# Substitutions in a minibinder against a DUF7662 protein

The target was a DUF7662 domain-containing protein from Alphaproteobacteria, and the sequence used may represent a single domain of it. Its binding site combined helices, a loop with exposed hydrophobic and backbone groups, and a little strand surface, with both acidic and basic side chains on offer.

Target sequence: MGKYDALGTFLRRWRRRNDAEGVELRFAHIEDIIGGLLPRGAAEPEWWCANGRADAHAPHRRAWLDAGFEAIAEPKAETVYFKKRPTL

Starting binder, 89 residues: PVRLAELSDEELARYVAAKGNEWAAPAPGAPEDNQFSVKTSEDRAWTFRRLVERLAREAGVERLSEALQERLGRAFLEFVPRWLAAQAQ

In silico complex, binder last:
Amino acid sequence: MGKYDALGTFLRRWRRRNDAEGVELRFAHIEDIIGGLLPRGAAEPEWWCANGRADAHAPHRRAWLDAGFEAIAEPKAETVYFKKRPTL
Amino acid sequence: PVRLAELSDEELARYVAAKGNEWAAPAPGAPEDNQFSVKTSEDRAWTFRRLVERLAREAGVERLSEALQERLGRAFLEFVPRWLAAQAQ
Repeated sequence: MGKYDALGTFLRRWRRRNDAEGVELRFAHIEDIIGGLLPRGAAEPEWWCANGRADAHAPHRRAWLDAGFEAIAEPKAETVYFKKRPTL
Repeated sequence: PVRLAELSDEELARYVAAKGNEWAAPAPGAPEDNQFSVKTSEDRAWTFRRLVERLAREAGVERLSEALQERLGRAFLEFVPRWLAAQAQ
């Protein structure tokens, strides 16, 4: 199991229960979900959303991308908005 | 909940090491750089802040006292080199 698998599970469950376009989580909530600490990379928006850079194979991004979400971080506010991706 | 301020410096060092190992435990398939950020001084400052905030949350307080944070900082700085050496094996 990957470090971020529990976040993916949480988002899949949230998606089944909610019609809203997305959910905002605080870093502290994410850390509680994964049972660990976010790395310093999480202080950078690119760690969450790989716009034009990035290891698209990064295990953390796959956790929420595979659950059907994009992540839009506000690291100075220590929040992340997980937005539902369009289904095809 | 553990009353951290009541621990001796030796006990606190062991507590920090136990928590660090618990939180730093490799997830299967995760790259090393996604585990525990302690390689640079900026990494260590980030991780220590996250650790202190989590310990405050677990203790049910908004903030740990400055004296306790200072003691935790010394314990954390003792832990880091041991953890890094273990990763190099």

All structures described here were computed models, and the binding outcomes were predicted from them rather than measured.

At the start, helix 2 of the binder supplied most of the interface, assisted by helix 1 and the intervening loop. Each candidate was made from the current lead, initially the starting binder, and compared with it.

## Candidate 1: L51V + R54Y

Predicted binding was reduced by L51V + R54Y, both in helix 2. Binder R54 had donated hydrogen bonds to the backbone of target E31 and G36 and rested against L37, whereas binder L51 only grazed that leucine. The candidate could not be placed reliably on the target. Loss of the arginine's hydrogen bonds was a plausible cause, but the two substitutions were not separated.

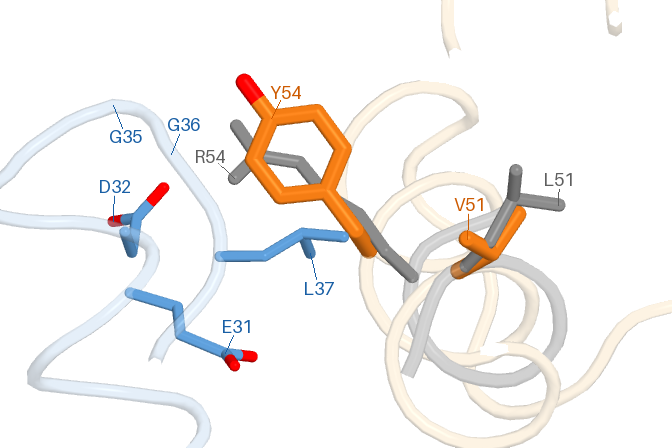
L51V + R54Y near target E31, G36 and L37, with old side chains in gray, new ones in orange and target residues in blue. These views use one predicted model apiece and draw its polar contacts as dashes; a bond that most other predictions lack is treated as absent in the text.

## Candidate 2: D43N

The helix 2 substitution D43N ranked worse. Binder D43 had formed a salt bridge with target R40, and with asparagine there the model gave no dependable binding arrangement. Asparagine has nearly the shape of aspartate but no charge, which suggested that the charge was what mattered.

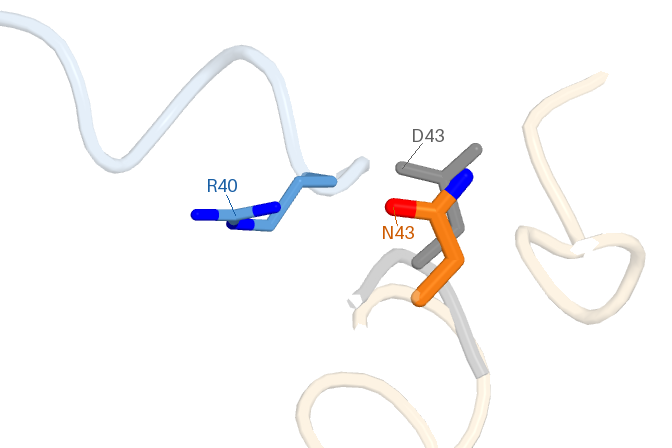
D43N beside target R40.

## Candidate 3: R50V

Predicted affinity fell sharply with R50V. From helix 2, binder R50 had lain against target F27 and L37 while forming salt bridges with E31 and E78. Arginine suits such a mixed surface because its long hydrocarbon stem ends in a positive charge. Valine offers neither the reach nor the charge, which probably explained why no convincing complex emerged.

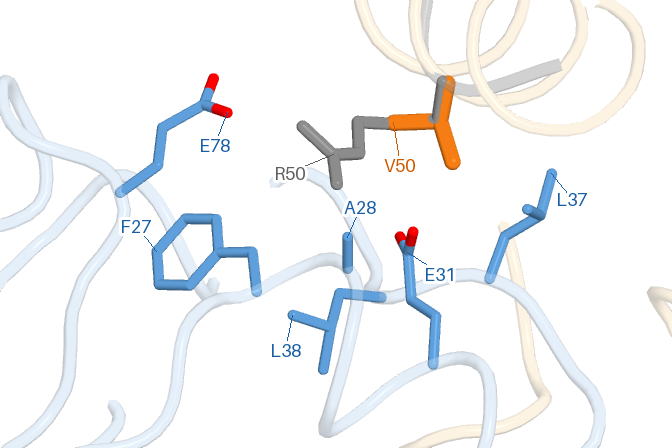
R50V laid onto the earlier design's pose, among target F27, E31, L37 and E78.

## Candidate 4: A27L + R49L

Together, A27L + R49L were computed to be highly unfavorable. Binder A27, in the loop, had only brushed target M1, while binder R49 in helix 2 had made a salt bridge with target E78. The candidate's placement was too uncertain to read new contacts. Added bulk in the loop, loss of a polar partner for the glutamate, or both could have been responsible.

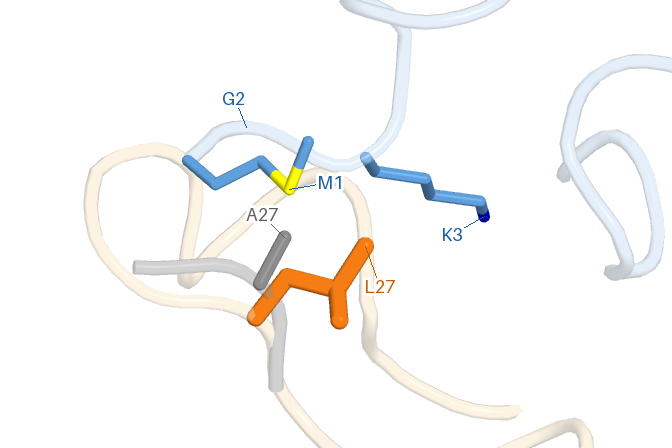
A27L near target M1, G2 and K3.

## Candidate 5: F36V + R57F

With F36V + R57F, the modelled interaction became much stronger, and this candidate became the current lead. In the binder's loop, V36 packed against target L37, which the larger phenylalanine had scarcely reached. In helix 2, binder R57 had contacted target A28 and paired with D32. F57 gave up that salt bridge and lay across target A28, H29 and D32, suggesting that this helical surface suited a flat ring.

Elsewhere, binder N34 gained a hydrogen bond to target Y4, and binder W46 and R50 gained packing with target A42 and E31, respectively. Binder P31 left target P59, and binder S37 lost its hydrogen bond to the backbone of target R40. Neither substitution could be credited alone.

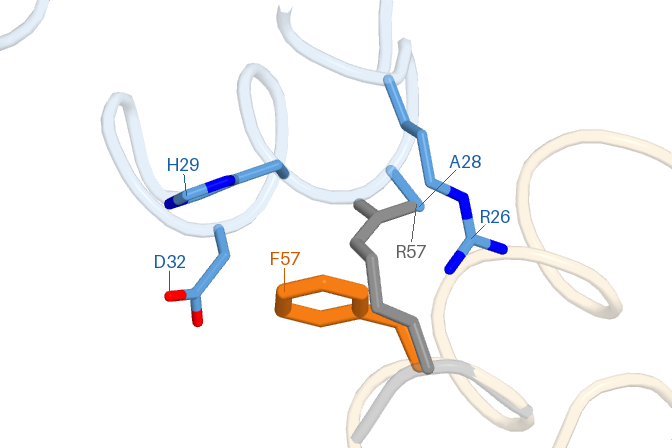
R57F near target R26, A28, H29 and D32, with the old binder laid onto the new pose.

## Candidate 6: R50Y

R50Y ranked far below the current lead. Binder R50 had been packing with target F27, E31 and L37 and bridging to E31 and E78, and the tyrosine variant had no trustworthy docked structure. Since a large aromatic residue fared badly, as small valine had, bulk alone seemed unable to replace a positive charge between the glutamates.

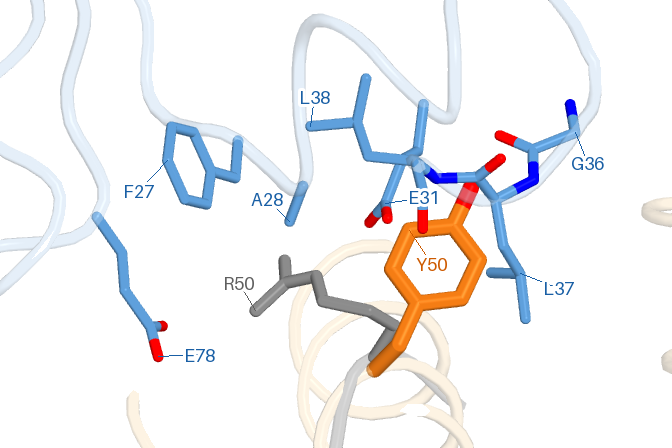
R50Y superimposed on the earlier design's pose, with target F27, E31, L37 and E78.

## Candidate 7: A27E

Predicted affinity rose with the loop substitution A27E, which was carried forward. Alanine had made no consistent target contact in the current lead, whereas glutamate reached target K3. Longer reach probably helped, and the opposite charges were compatible, although no salt bridge was seen.

Binder N34 also switched a hydrogen bond from target Y4 to W47, binder D33 lost its packing with that tryptophan, and binder E58 came near the like-charged target D32.

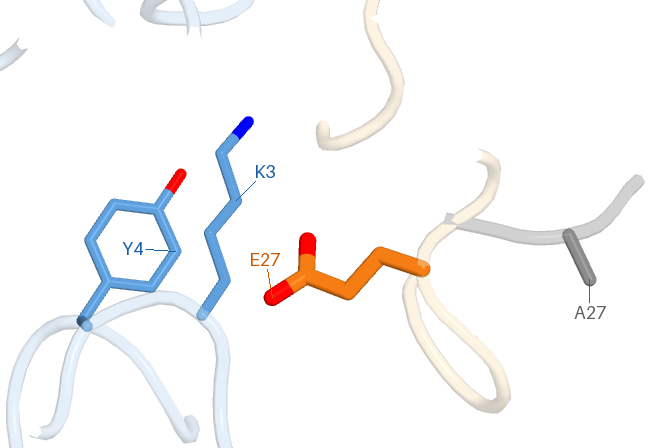
A27E near target K3 and Y4, with the old binder overlaid on the new pose.

## Candidate 8: W46Y

W46Y weakened the modelled interaction. Binder W46 in helix 2 had nestled among target F27, P39, R40, A42 and A43, hydrogen bonding to the backbone of L38 and P39. Tyrosine retained contact with P39, R40 and A43 but lost the rest, including the hydrogen bonds. The indole's breadth and its NH donor apparently both fitted this site, and a new salt bridge between binder E42 and target R40 did not compensate.

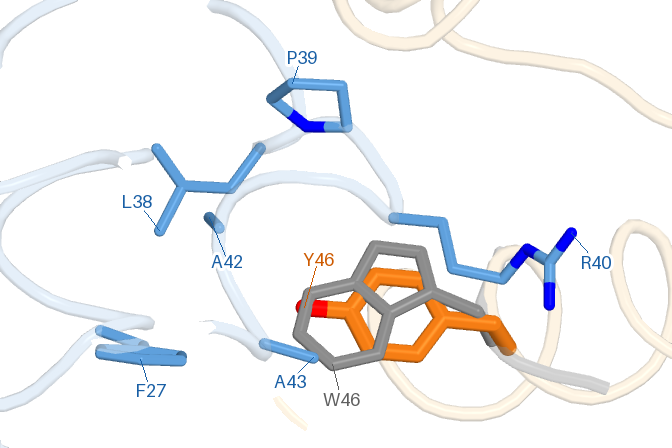
W46Y among target F27, L38, P39, R40, A42 and A43.

## Candidate 9: D43Y + F57S

Predicted binding was greatly reduced by D43Y + F57S. These helix 2 substitutions removed both the salt bridge to target R40 and the ring that by now covered target R26, A28, H29 and D32. No reliable complex was obtained. Both losses could have contributed, in unknown proportions.

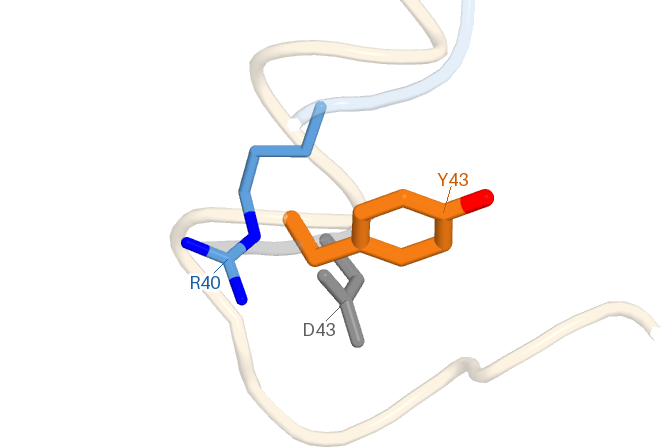
D43Y beside target R40, with the variant placed on the earlier design's pose.

## Candidate 10: T47I

T47I, in helix 2, was computed to be unfavorable. Threonine had made marginal contact with target L37, and isoleucine only skimmed L37 and L38. The more hydrophobic side chain thus gained no substantial packing, but the contacts did not explain the decline.

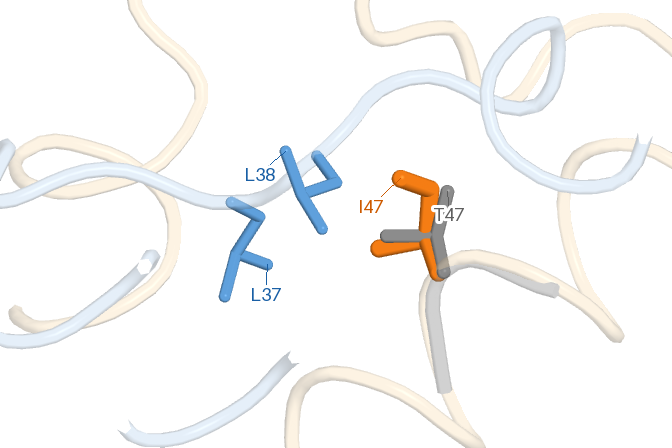
T47I next to target L37 and L38.

## Candidate 11: D33A

Predicted binding was essentially unchanged by D33A. This binder loop residue lay at the fringe of target P39 and G41, and alanine stayed similarly peripheral, also grazing W47. The carboxylate appeared dispensable, though the current lead kept it.

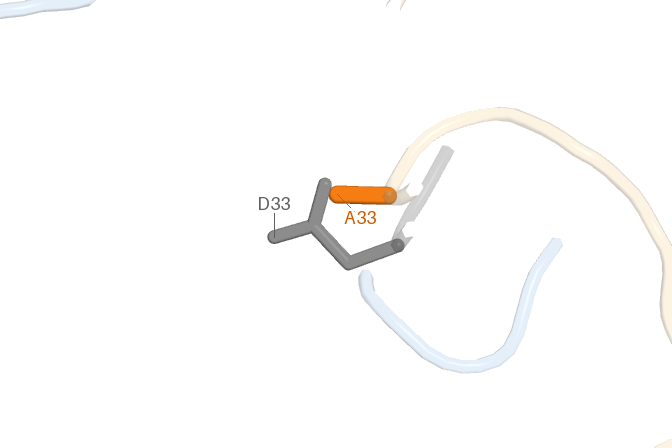
D33A, with no target residue close enough to be drawn.

## Candidate 12: R54F

Predicted affinity fell with R54F. In the current lead, binder R54 made a hydrogen bond to the backbone of target E31 and a salt bridge with D32. Phenylalanine preserved the packing against target E31, D32 and L37 but could supply neither polar interaction. A backbone hydrogen bond between binder W23 and target L37 also disappeared. The position seemed to need arginine's polar tip, consistent with the earlier candidate containing R54Y.

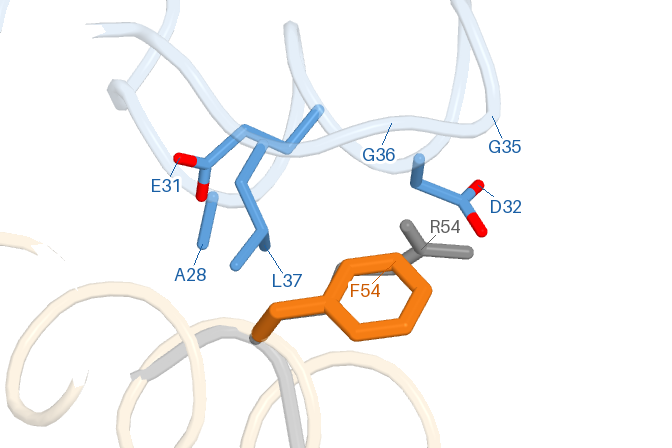
R54F alongside target E31, D32 and L37.

## Candidate 13: S41P

S41P ranked about level with the current lead and was not adopted. Neither serine nor proline made lasting contact with the target. Proline often disrupts helices, but this position lay near the beginning of helix 2, where its missing backbone NH was probably easier to accommodate.

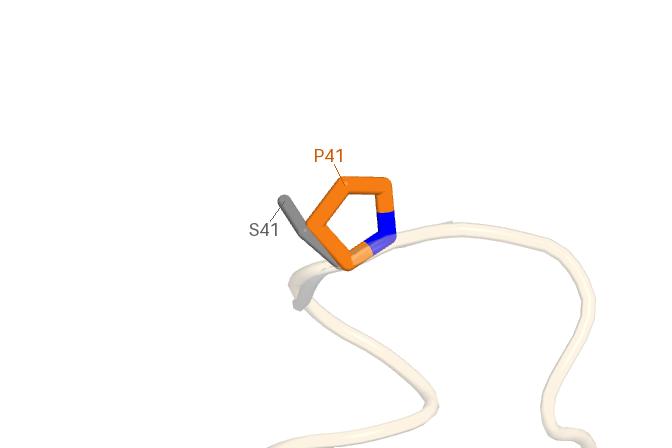
S41P, with no target residue near enough to show.

## Candidate 14: F57Y

The modelled interaction held steady with F57Y. Tyrosine covered target R26, A28, H29 and D32 just as phenylalanine had. The shared ring appeared to be the useful feature, with little effect from the hydroxyl, and the binder retained F57.

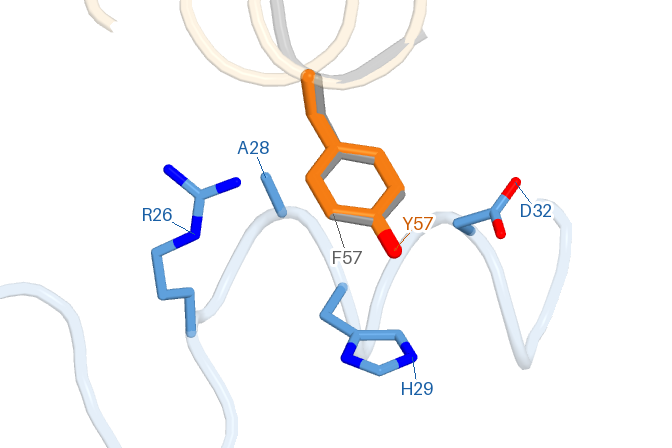
F57Y against target R26, A28, H29 and D32.

## Candidate 15: E27F

E27F left predicted binding about the same, so glutamate stayed. Phenylalanine maintained the contact with target K3 and extended to Y4 and P59. Meanwhile, binder N34 traded its hydrogen bond to target W47 for a hydrogen bond and packing with Y4. A negative charge was evidently not required at this loop position, perhaps because broader packing could stand in for it.

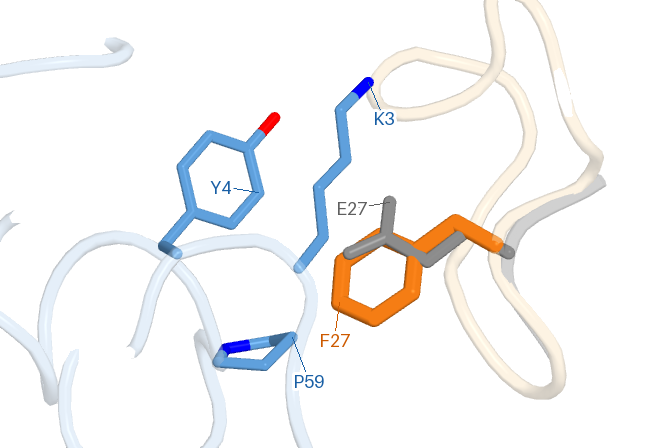
E27F near target K3, Y4 and P59.

## Candidate 16: E22F

The helix 1 substitution E22F ranked worse. Glutamate had hardly reached target G35, while phenylalanine settled against it. However, the neighboring binder W23 lost its backbone hydrogen bond to target L37. The ring may have gained its contact at the cost of aligning the two backbones.

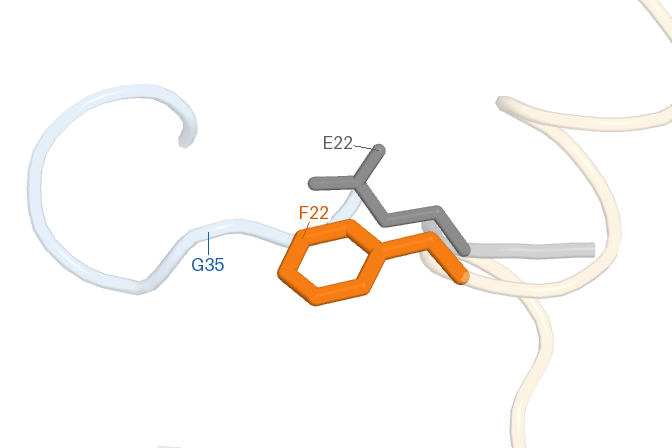
E22F beside target G35.

## Candidate 17: A24M

Predicted binding was improved by A24M in helix 1, and the substitution joined the current lead. Alanine had no persistent target contact, and methionine made only a glancing one with target L37. A flexible hydrophobic side chain might have helped shelter that leucine or support the binder's own fold, but so light a contact did not establish the cause.

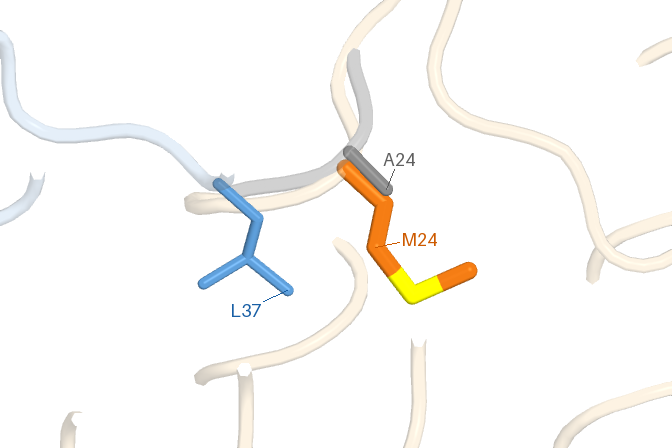
A24M near target L37.

## Candidate 18: R49H

R49H was computed to be roughly neutral and was not carried forward. Histidine replaced the salt bridge to target E78 with a hydrogen bond and packing, while binder W46 lost contact with target F27. A polar partner for E78 therefore seemed sufficient here, a role that leucine in A27L + R49L could not have filled.

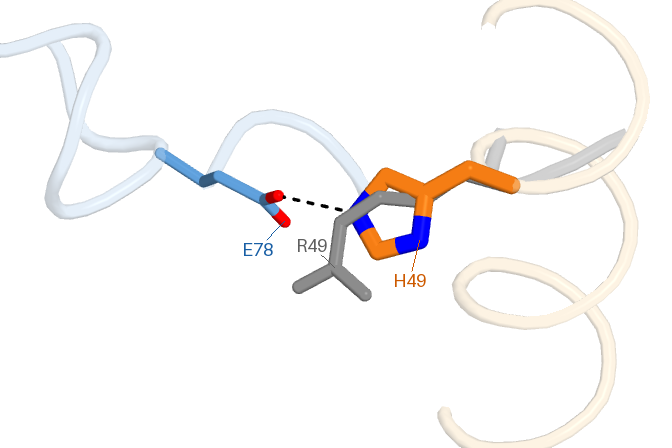
R49H beside target E78.

## The final design

The best design overall was candidate 17, carrying A24M + A27E + F36V + R57F. It ranked far better than the starting binder, and its interface was predicted with confidence.

Final sequence: PVRLAELSDEELARYVAAKGNEWMAPEPGAPEDNQVSVKTSEDRAWTFRRLVERLAFEAGVERLSEALQERLGRAFLEFVPRWLAAQAQ

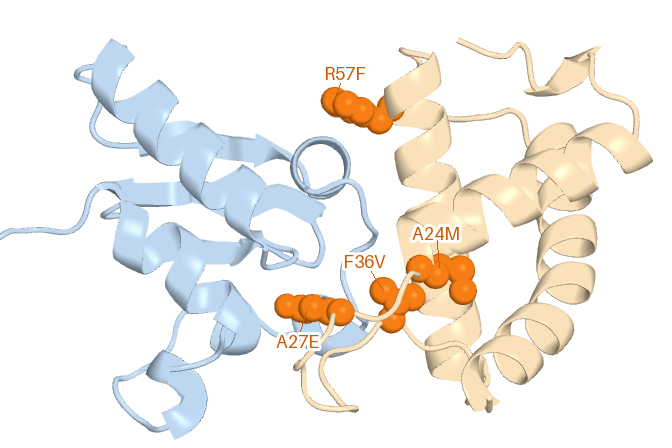
The whole final complex, with the target in pale blue, the binder in pale orange and side chains that differ from the start as orange spheres.

## What this target wants from a binder

The predictions favored an interface carried by binder helix 2. They preferred tryptophan at 46, for packing around target P39 and hydrogen bonding to the backbone, and aspartate at 43 opposite target R40. Arginines at binder positions 50 and 54 suited the acidic patch of target E31, D32 and E78. Position 49 accepted arginine or histidine, and position 57 accepted phenylalanine or tyrosine against the target helix around A28.

Outside helix 2, the favored designs kept the backbone hydrogen bond from binder W23 to target L37, with binder M24 and V36 near that leucine, although V36 was only introduced together with F57. At binder position 27, either glutamate or phenylalanine served to reach target K3. Positions 33 and 41 tolerated the substitutions tried.

The predictions argued most clearly against replacing binder R50 with an uncharged residue. They also disfavored neutralizing D43, shrinking W46 to tyrosine, exchanging R54 for an aromatic ring, and adding hydrophobic bulk at positions 22 or 47.